# Side-chain swaps in an antibody Fv against a DUF4258 domain-containing protein

This site on a DUF4258 domain-containing protein from Pseudomonadota posed a problem of mixed chemistry. Its helices, strands and loops placed hydrophobic side chains among lysines, carboxylates and amides. A binder had to cover the greasy patches without stripping water from polar groups and leaving them unpartnered. All structures and binding outcomes here were computed predictions, not measurements.

Target: MKPSATYTMHATQRMHERGITQAHTQIVLKYGEINCDSYVLNQKNTQKTIHDLQKNCRKATPSQQASLQHDLKILKQILDKGGVVVVEYNNAVLTCYNFNSHKRRKNYHR

Starting Fv: VH: EVQLVESGGGLVQPGGSLRLSCAASGFFIFDYTIHWVRQAPGKGLEWVAAIRQIPSSTYYADSVKGRFTISADTSKNTAYLQMNSLRAEDTAVYYCSRSEYGKTADVWGQGTLVTVSS VL: DIQMTQSPSSLSASVGDRVTITCRASQDISYRLAWYQQKPGKAPKLLIYSTSNLQSGVPSRFSGSRSGTDFTLTISSLQPEDFATYYCQQYFSNPWTFGQGTKVEIK

Predicted starting complex, target first:
Amino acid sequence: MKPSATYTMHATQRMHERGITQAHTQIVLKYGEINCDSYVLNQKNTQKTIHDLQKNCRKATPSQQASLQHDLKILKQILDKGGVVVVEYNNAVLTCYNFNSHKRRKNYHR
Amino acid sequence: EVQLVESGGGLVQPGGSLRLSCAASGFFIFDYTIHWVRQAPGKGLEWVAAIRQIPSSTYYADSVKGRFTISADTSKNTAYLQMNSLRAEDTAVYYCSRSEYGKTADVWGQGTLVTVSS
Amino acid sequence: DIQMTQSPSSLSASVGDRVTITCRASQDISYRLAWYQQKPGKAPKLLIYSTSNLQSGVPSRFSGSRSGTDFTLTISSLQPEDFATYYCQQYFSNPWTFGQGTKVEIK
Repeated sequence: MKPSATYTMHATQRMHERGITQAHTQIVLKYGEINCDSYVLNQKNTQKTIHDLQKNCRKATPSQQASLQHDLKILKQILDKGGVVVVEYNNAVLTCYNFNSHKRRKNYHR
Repeated sequence: EVQLVESGGGLVQPGGSLRLSCAASGFFIFDYTIHWVRQAPGKGLEWVAAIRQIPSSTYYADSVKGRFTISADTSKNTAYLQMNSLRAEDTAVYYCSRSEYGKTADVWGQGTLVTVSS
Repeated sequence: DIQMTQSPSSLSASVGDRVTITCRASQDISYRLAWYQQKPGKAPKLLIYSTSNLQSGVPSRFSGSRSGTDFTLTISSLQPEDFATYYCQQYFSNPWTFGQGTKVEIK
């Protein structure tokens, strides 16, 4: 059984404000590069993940291919947003943000 | 029903090569990170290598980098450890294990013994 | 690499005793600390993940806790089947690293 992530009230509010869905956060937790408590999908590693998914999709069973096509759709949305960061602690999403937006105004926190 | 079974261990001379297999049943290795962890006789645990399919990634301990190659054949649901240029200090029981990304190993195989001696 | 310093190296205790094993990380590893039990001739068995979460099927006498970079495994009432070697392991970063182990012997 795969445990579903929980979302704090703070995270839910930030998701609403920033146009980040639970599907986005789940994909970031699955494929994002881990740095401390952050999972990061930026432009470069999102493109690499998309490439690897497309390359490996033909090797998967039909049922796996459906799951991979869903992941690919969400990854493309993340790429269009310029990347997404999810902060997680012990299966709880604490916050999330668009990768490029947290660098705005040279105020780099979280 | 979730199982990992290692095979391919044996006696080999220094400088020799050996290929270990880690056969999975009850789950698809495509969805997990597969690790090799070794334990020299009477000693503790040492992580050796890991492979992940998406994004495609391999990782190695410094002690084996350049000599060992981890790989997987998802159609056979099996991971492999190709061990080249073996040294006496590579003598160990080799375990494979699986983890979800970002998590620790929840399933381990029984281990296969590799002995490197003259 | 993150060093995991485990103590004691070995201990002897009687059935019913409270046993405490400690593990110190050389840097912050967040919650990403696991405890394994290994019996002679067997593979390691996951006991605790995420510092304090009991793996399914593990008796409730096992518990884990953290203070900063110091982590503790506690067996509240030692049983004969708890004779084993215990390892802590960080999975905060690659390479995964293990403590050197604590051998628990039952008197």

HC and LC mark the antibody's heavy and light chains, each numbered sequentially, and residues with neither prefix belong to the target. Each step was made from the best design so far, called the reference.

## Step 1: HC Y101→F + LC Y31→L

Both tyrosines made hydrogen bonds, HC Y101 to the target's G32 backbone and LC Y31 to E88. Against the starting reference, the predicted binding outcome was a loss.

The replacements kept the packing, HC F101 against I34 and Y39 and LC L31 against Y89 and N90. Those hydrogen bonds vanished, however, as did the salt bridge from LC R32 to E88. At least one hydroxyl probably mattered.

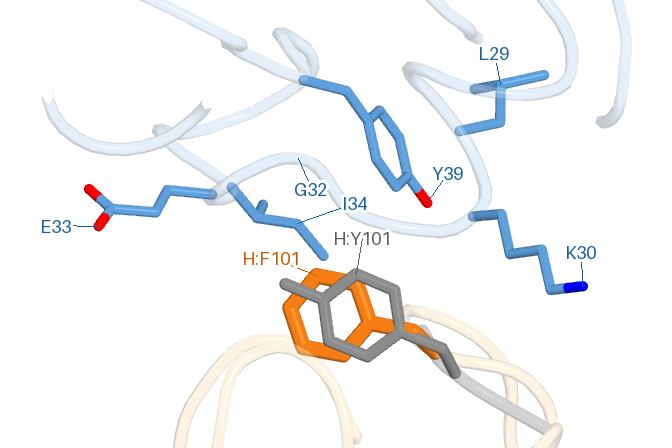
HC Y101→F near target G32, I34 and Y39, with the old side chain gray, the new one orange and target residues blue. Dashes in these pictures mark polar contacts in a single prediction; the text follows the consensus of the predictions, so the two can differ.

## Step 2: HC S56→D + LC N53→D

The HC S56 backbone hydrogen-bonded to K48 and D52, and LC N53 bonded to N90. The pair strengthened predicted binding and became the reference.

HC D56 kept the D52 bond and formed a salt bridge with K55, while LC D53 only grazed N90. Elsewhere, HC F28 settled against S63 and S67, and HC F30 against Q64. Either the charge pairing or this helix packing could explain the gain.

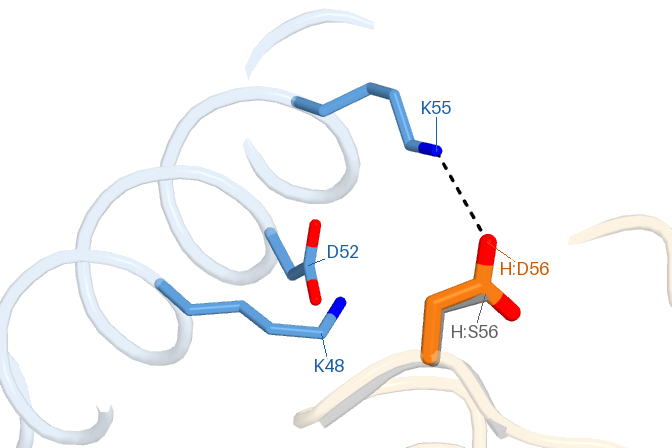
HC S56→D beside target K48, D52 and K55.

## Step 3: HC F28→L + HC D56→N

HC F28 lay across S63, Q64 and S67, and HC D56 paired with K55. Versus the reference, the variant was predicted to bind about equally well, and it was not kept.

HC L28 reached only Q64. HC N56 gave up the salt bridge but regained the backbone bond to K48, and HC Y101 regained its bond to G32. The ring and the charge both seemed dispensable here, perhaps through compensation.

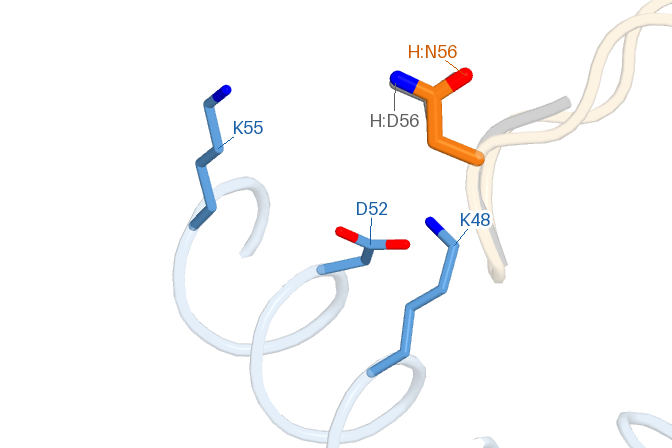
HC D56→N beside target K48, D52 and K55.

## Step 4: HC F30→W + LC R32→N + LC S50→I

HC F30 rested on Q64 and L68, LC R32 bonded to Y39 and paired with E88, and LC S50 brushed N90. The computed outcome against the reference was a large loss.

HC W30 added A60, and LC I50 met N90 and N91, but LC N32 held no stable contact. The extra packing probably could not replace arginine's reach and charge.

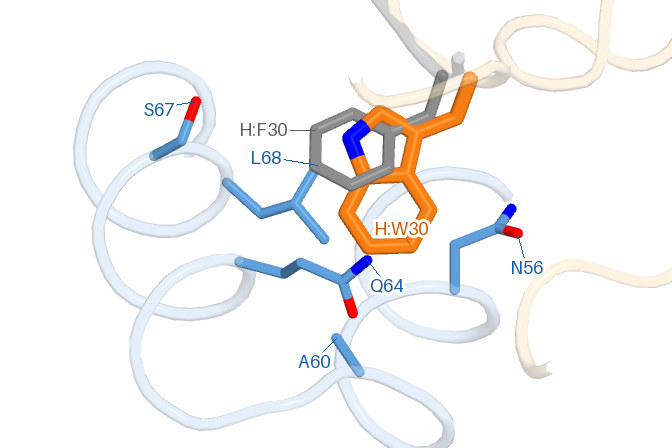
HC F30→W near target A60, Q64 and L68.

## Step 5: HC F30→Y + HC Q53→N + HC P55→Y

HC F30 contacted Q64 and L68, HC Q53 hydrogen-bonded to N56, and HC P55 skimmed target Y31, T49 and D52. These swaps greatly weakened predicted binding.

The variant could not be placed reliably, so its contacts offered no explanation. Shortening the amide or replacing a rigid proline may have disturbed CDR-H2.

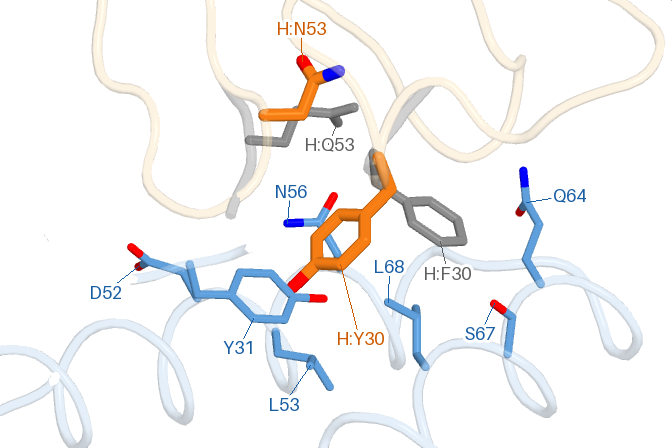
HC F30→Y + HC Q53→N, laid onto the reference pose, near target N56, Q64 and L68.

## Step 6: HC D31→L + HC I54→M

HC D31 formed a salt bridge with K30 while sitting near the like-charged D71. HC I54 nestled against target Y31, L53 and N56. Versus the reference, the pair was expected to bind worse.

The pose shifted, putting HC L31 on Q64 and L68 and HC M54 on D52 and L53. Relief from repulsion apparently did not repay losing the salt bridge and isoleucine's branched fit.

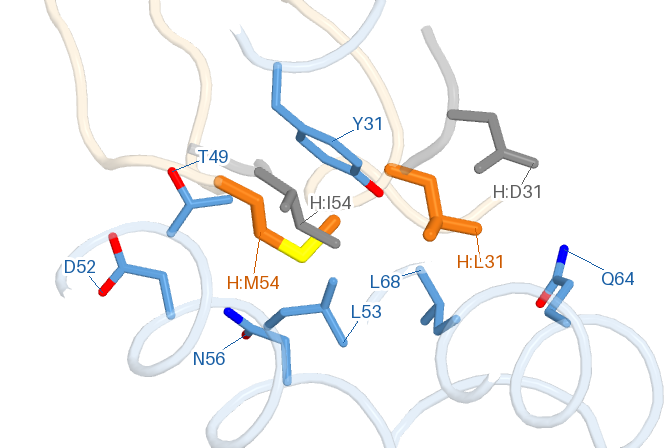
HC D31→L + HC I54→M among target Y31, D52, L53, Q64 and L68.

## Step 7: HC F28→L + HC F30→Y + LC S30→Y

The HC phenylalanines covered S63, Q64, S67 and L68, while LC S30 grazed D37 and Y89. Compared with the reference, the modelled outcome was a large loss.

HC L28 kept only Q64, HC Y30 bonded to the Q64 backbone, and LC Y30 met C36. HC Q53 lost its bond to N56. Since HC F28→L had been tolerated in step 3, the tyrosines were the likelier cause.

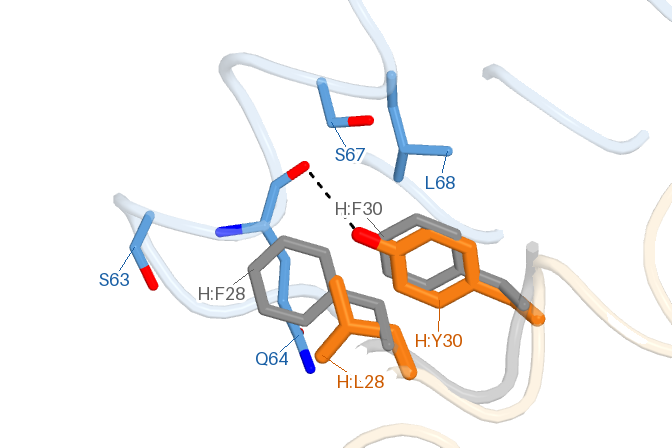
HC F28→L + HC F30→Y along target S63, Q64, S67 and L68.

## Step 8: HC F28→Q + LC S30→L + LC S50→M

HC F28 spanned S63, Q64 and S67, whereas the LC serines lightly touched D37, Y89 and N90. The swaps sharply weakened predicted binding.

HC Q28 retained just Q64, LC L30 pressed on D37 and Y89, and LC M50 reached N91. HC D31 also lost K30. Covering polar groups with hydrophobic side chains may have cost hydration without supplying new partners.

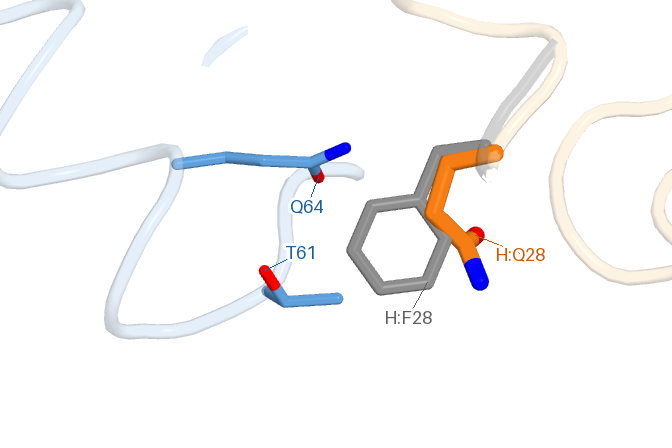
HC F28→Q near target T61 and Q64, with the old binder laid onto the new pose.

## Step 9: HC I54→S + HC G102→D + LC Y31→H

HC I54 sat against target Y31, L53 and N56, HC G102 skimmed Y39, and LC Y31 engaged E88, Y89 and N90. Versus the reference, the variant was predicted to bind far worse.

In a shifted pose, HC S54 touched only target Y31. HC D102 bonded to Y39, and LC H31 traded E88 for bonds to N90 and N91. The new hydrogen bonds seemingly could not offset the lost packing and E88 contact.

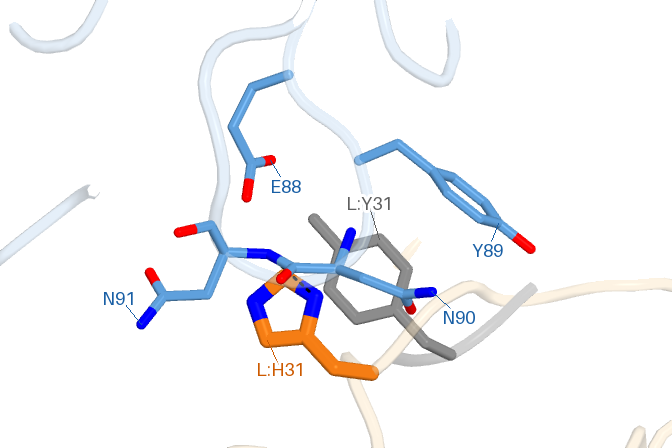
LC Y31→H beside target E88, Y89, N90 and N91.

## Step 10: HC F28→M + HC D31→N + LC R32→S

HC F28 lay on the helix around Q64, HC D31 paired with K30, and LC R32 held E88 and Y39. The computed result against the reference was a large loss.

HC M28 kept Q64 alone, HC N31 brushed Q64 and L68, and LC S32 had no lasting partner. Removing salt bridges from both chains was a plausible cause.

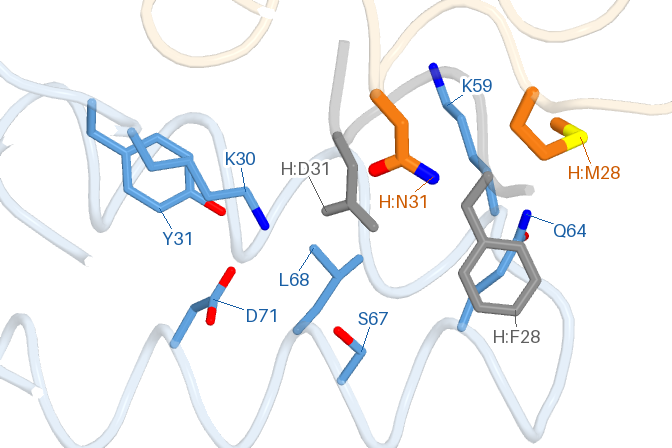
HC F28→M + HC D31→N near target K30, Q64, S67, L68 and D71.

## Step 11: HC T33→I + HC G102→P + LC Y31→R

HC T33 had no stable contact, HC G102 grazed Y39, and LC Y31 bonded to E88 while resting on Y89 and N90. The combination weakened modelled binding.

Neither HC replacement engaged the target, LC R31 lay against N90 and N91, and the pose moved. Arginine did not pair with E88, suggesting that tyrosine's geometry suited this spot better. Proline may also have constrained CDR-H3.

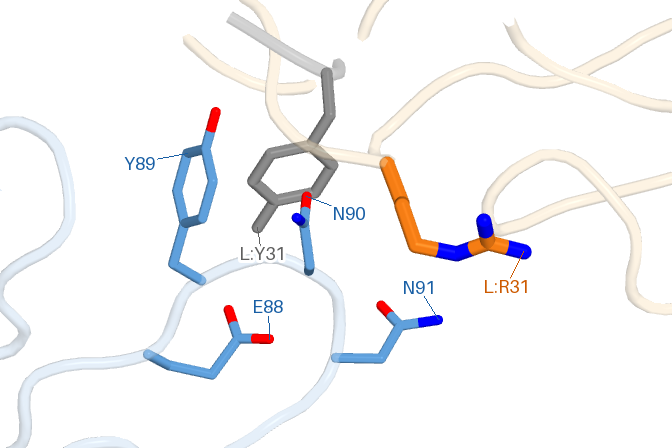
LC Y31→R beside target E88, Y89, N90 and N91.

## Step 12: LC Y31→Q + LC R32→V

Both residues engaged E88, with the tyrosine also on Y89 and N90 and the arginine bonded to Y39. Versus the reference, the pair was expected to bind far worse.

LC Q31 kept only N90, LC V32 lost steady contact, and the pose shifted. Even HC F28 left S63 and S67, so this CDR-L1 pair probably helped orient the whole Fv.

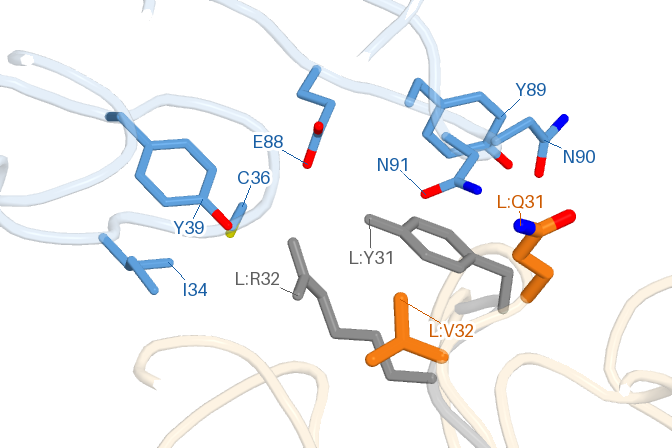
LC Y31→Q + LC R32→V near target Y39, E88, Y89 and N90.

## Step 13: HC I54→T + HC D106→N + LC S50→T

HC I54 contacted target Y31, L53 and N56, HC D106 touched M1, and LC S50 skimmed N90. The swaps greatly weakened predicted binding.

HC T54 lost N56, HC N106 let go of M1, and LC T50 stayed peripheral. Helix packing by HC F28 and HC F30 also receded. Threonine may have been too small and polar, though no variant isolated it.

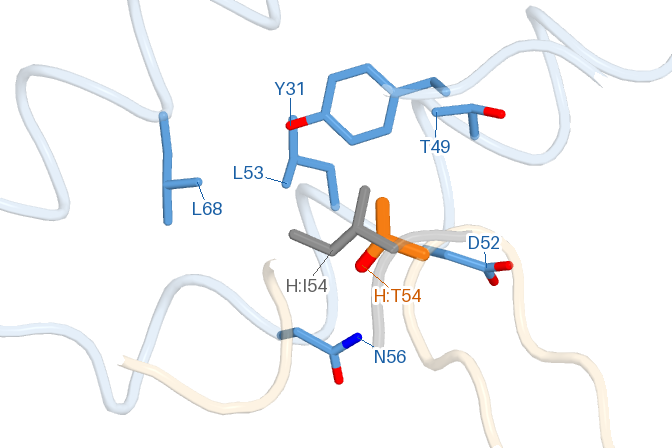
HC I54→T among target Y31, L53 and N56.

## Step 14: HC R98→V + LC R32→L + LC D53→T

HC R98 grazed M1, LC R32 held Y39 and E88, and LC D53 brushed N90. With the reference as comparison, the predicted outcome was a large loss.

HC V98 packed against M1 and LC T53 bonded to N90, but LC L32 found no stable partner. As in steps 4, 10 and 12, removal of LC R32 was a leading suspect.

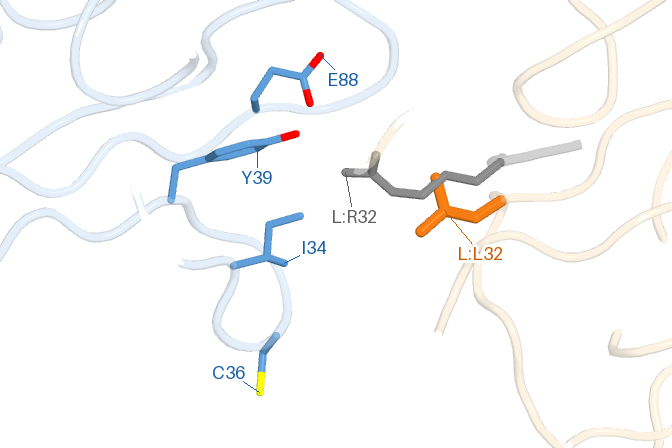
LC R32→L near target I34, C36, Y39 and E88.

## Step 15: HC T33→I + HC E100→R + LC P95→H

HC E100 lay against K2, while HC T33 and LC P95 made no persistent target contact. Versus the reference, this variant was predicted to bind better, and it became the new reference.

HC R100 merely grazed P3, and the other replacements stayed out of steady contact, so direct interactions did not explain the gain. HC R52, however, gained packing on target Y31 and bonds to the Y31 and G32 backbone, while LC R32 lost its Y39 bond. The swaps may have adjusted the loops indirectly, although the same HC R52 contacts had accompanied a loss in step 1.

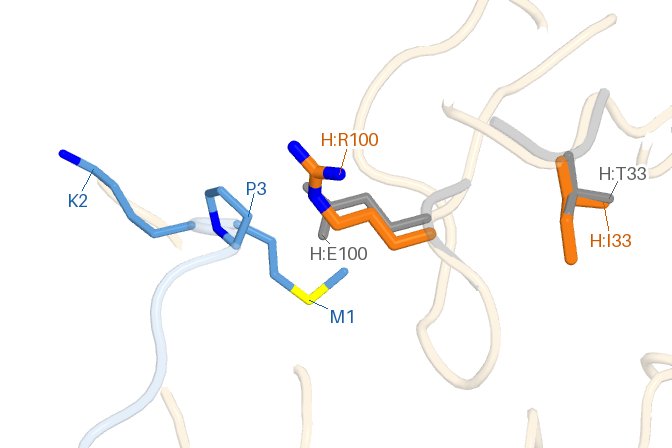
HC T33→I + HC E100→R with target M1, K2 and P3.

## The final design and what the predictions favored

The best design carried HC S56→D + LC N53→D from step 2 and HC T33→I + HC E100→R + LC P95→H from step 15. It was predicted to bind better than the start, with a confidently modelled interface.

Final Fv: VH: EVQLVESGGGLVQPGGSLRLSCAASGFFIFDYIIHWVRQAPGKGLEWVAAIRQIPDSTYYADSVKGRFTISADTSKNTAYLQMNSLRAEDTAVYYCSRSRYGKTADVWGQGTLVTVSS VL: DIQMTQSPSSLSASVGDRVTITCRASQDISYRLAWYQQKPGKAPKLLIYSTSDLQSGVPSRFSGSRSGTDFTLTISSLQPEDFATYYCQQYFSNHWTFGQGTKVEIK

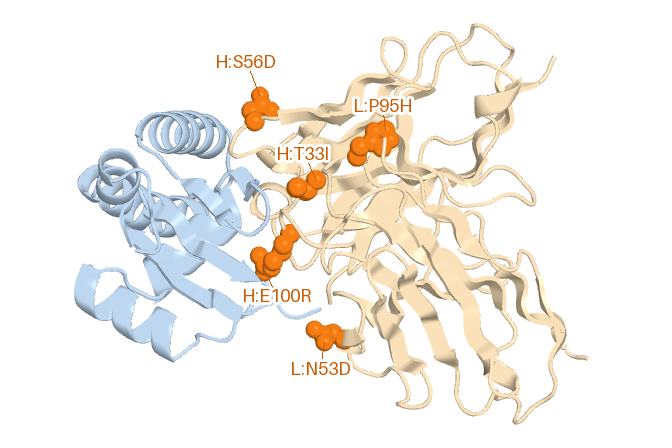
The whole final complex, with the target pale blue, the binder pale orange and side chains that differ from the start as orange spheres.

On the helices, the predictions favored hydrophobic packing: phenylalanine at HC 30 against Q64 and L68, isoleucine at HC 54 against target Y31, L53 and N56, and phenylalanine or possibly leucine at HC 28. Polar partners surrounded these, with HC D31 pairing with K30, HC Q53 bonding to N56, and HC R52 holding E33 and the preceding backbone. HC D56 ended with just its backbone bond to D52, so its charge looked optional.

Across the strands and loops, they favored tyrosines that both packed and hydrogen-bonded, HC Y101 at E33, I34 and Y39 and LC Y31 at E88, Y89 and N90. E88 also seemed to want a long cation, supplied by LC R32 earlier and HC K103 in the final model. Every variant that replaced LC R32 fared far worse, though always alongside other swaps.

Because swaps came in groups, these preferences remained inferences. The predictions argued against removing those tyrosine hydroxyls, enlarging HC F30, replacing HC I54 or HC D31, and putting bulky side chains at LC 30 or LC 50, where small polar residues faced a polar surface.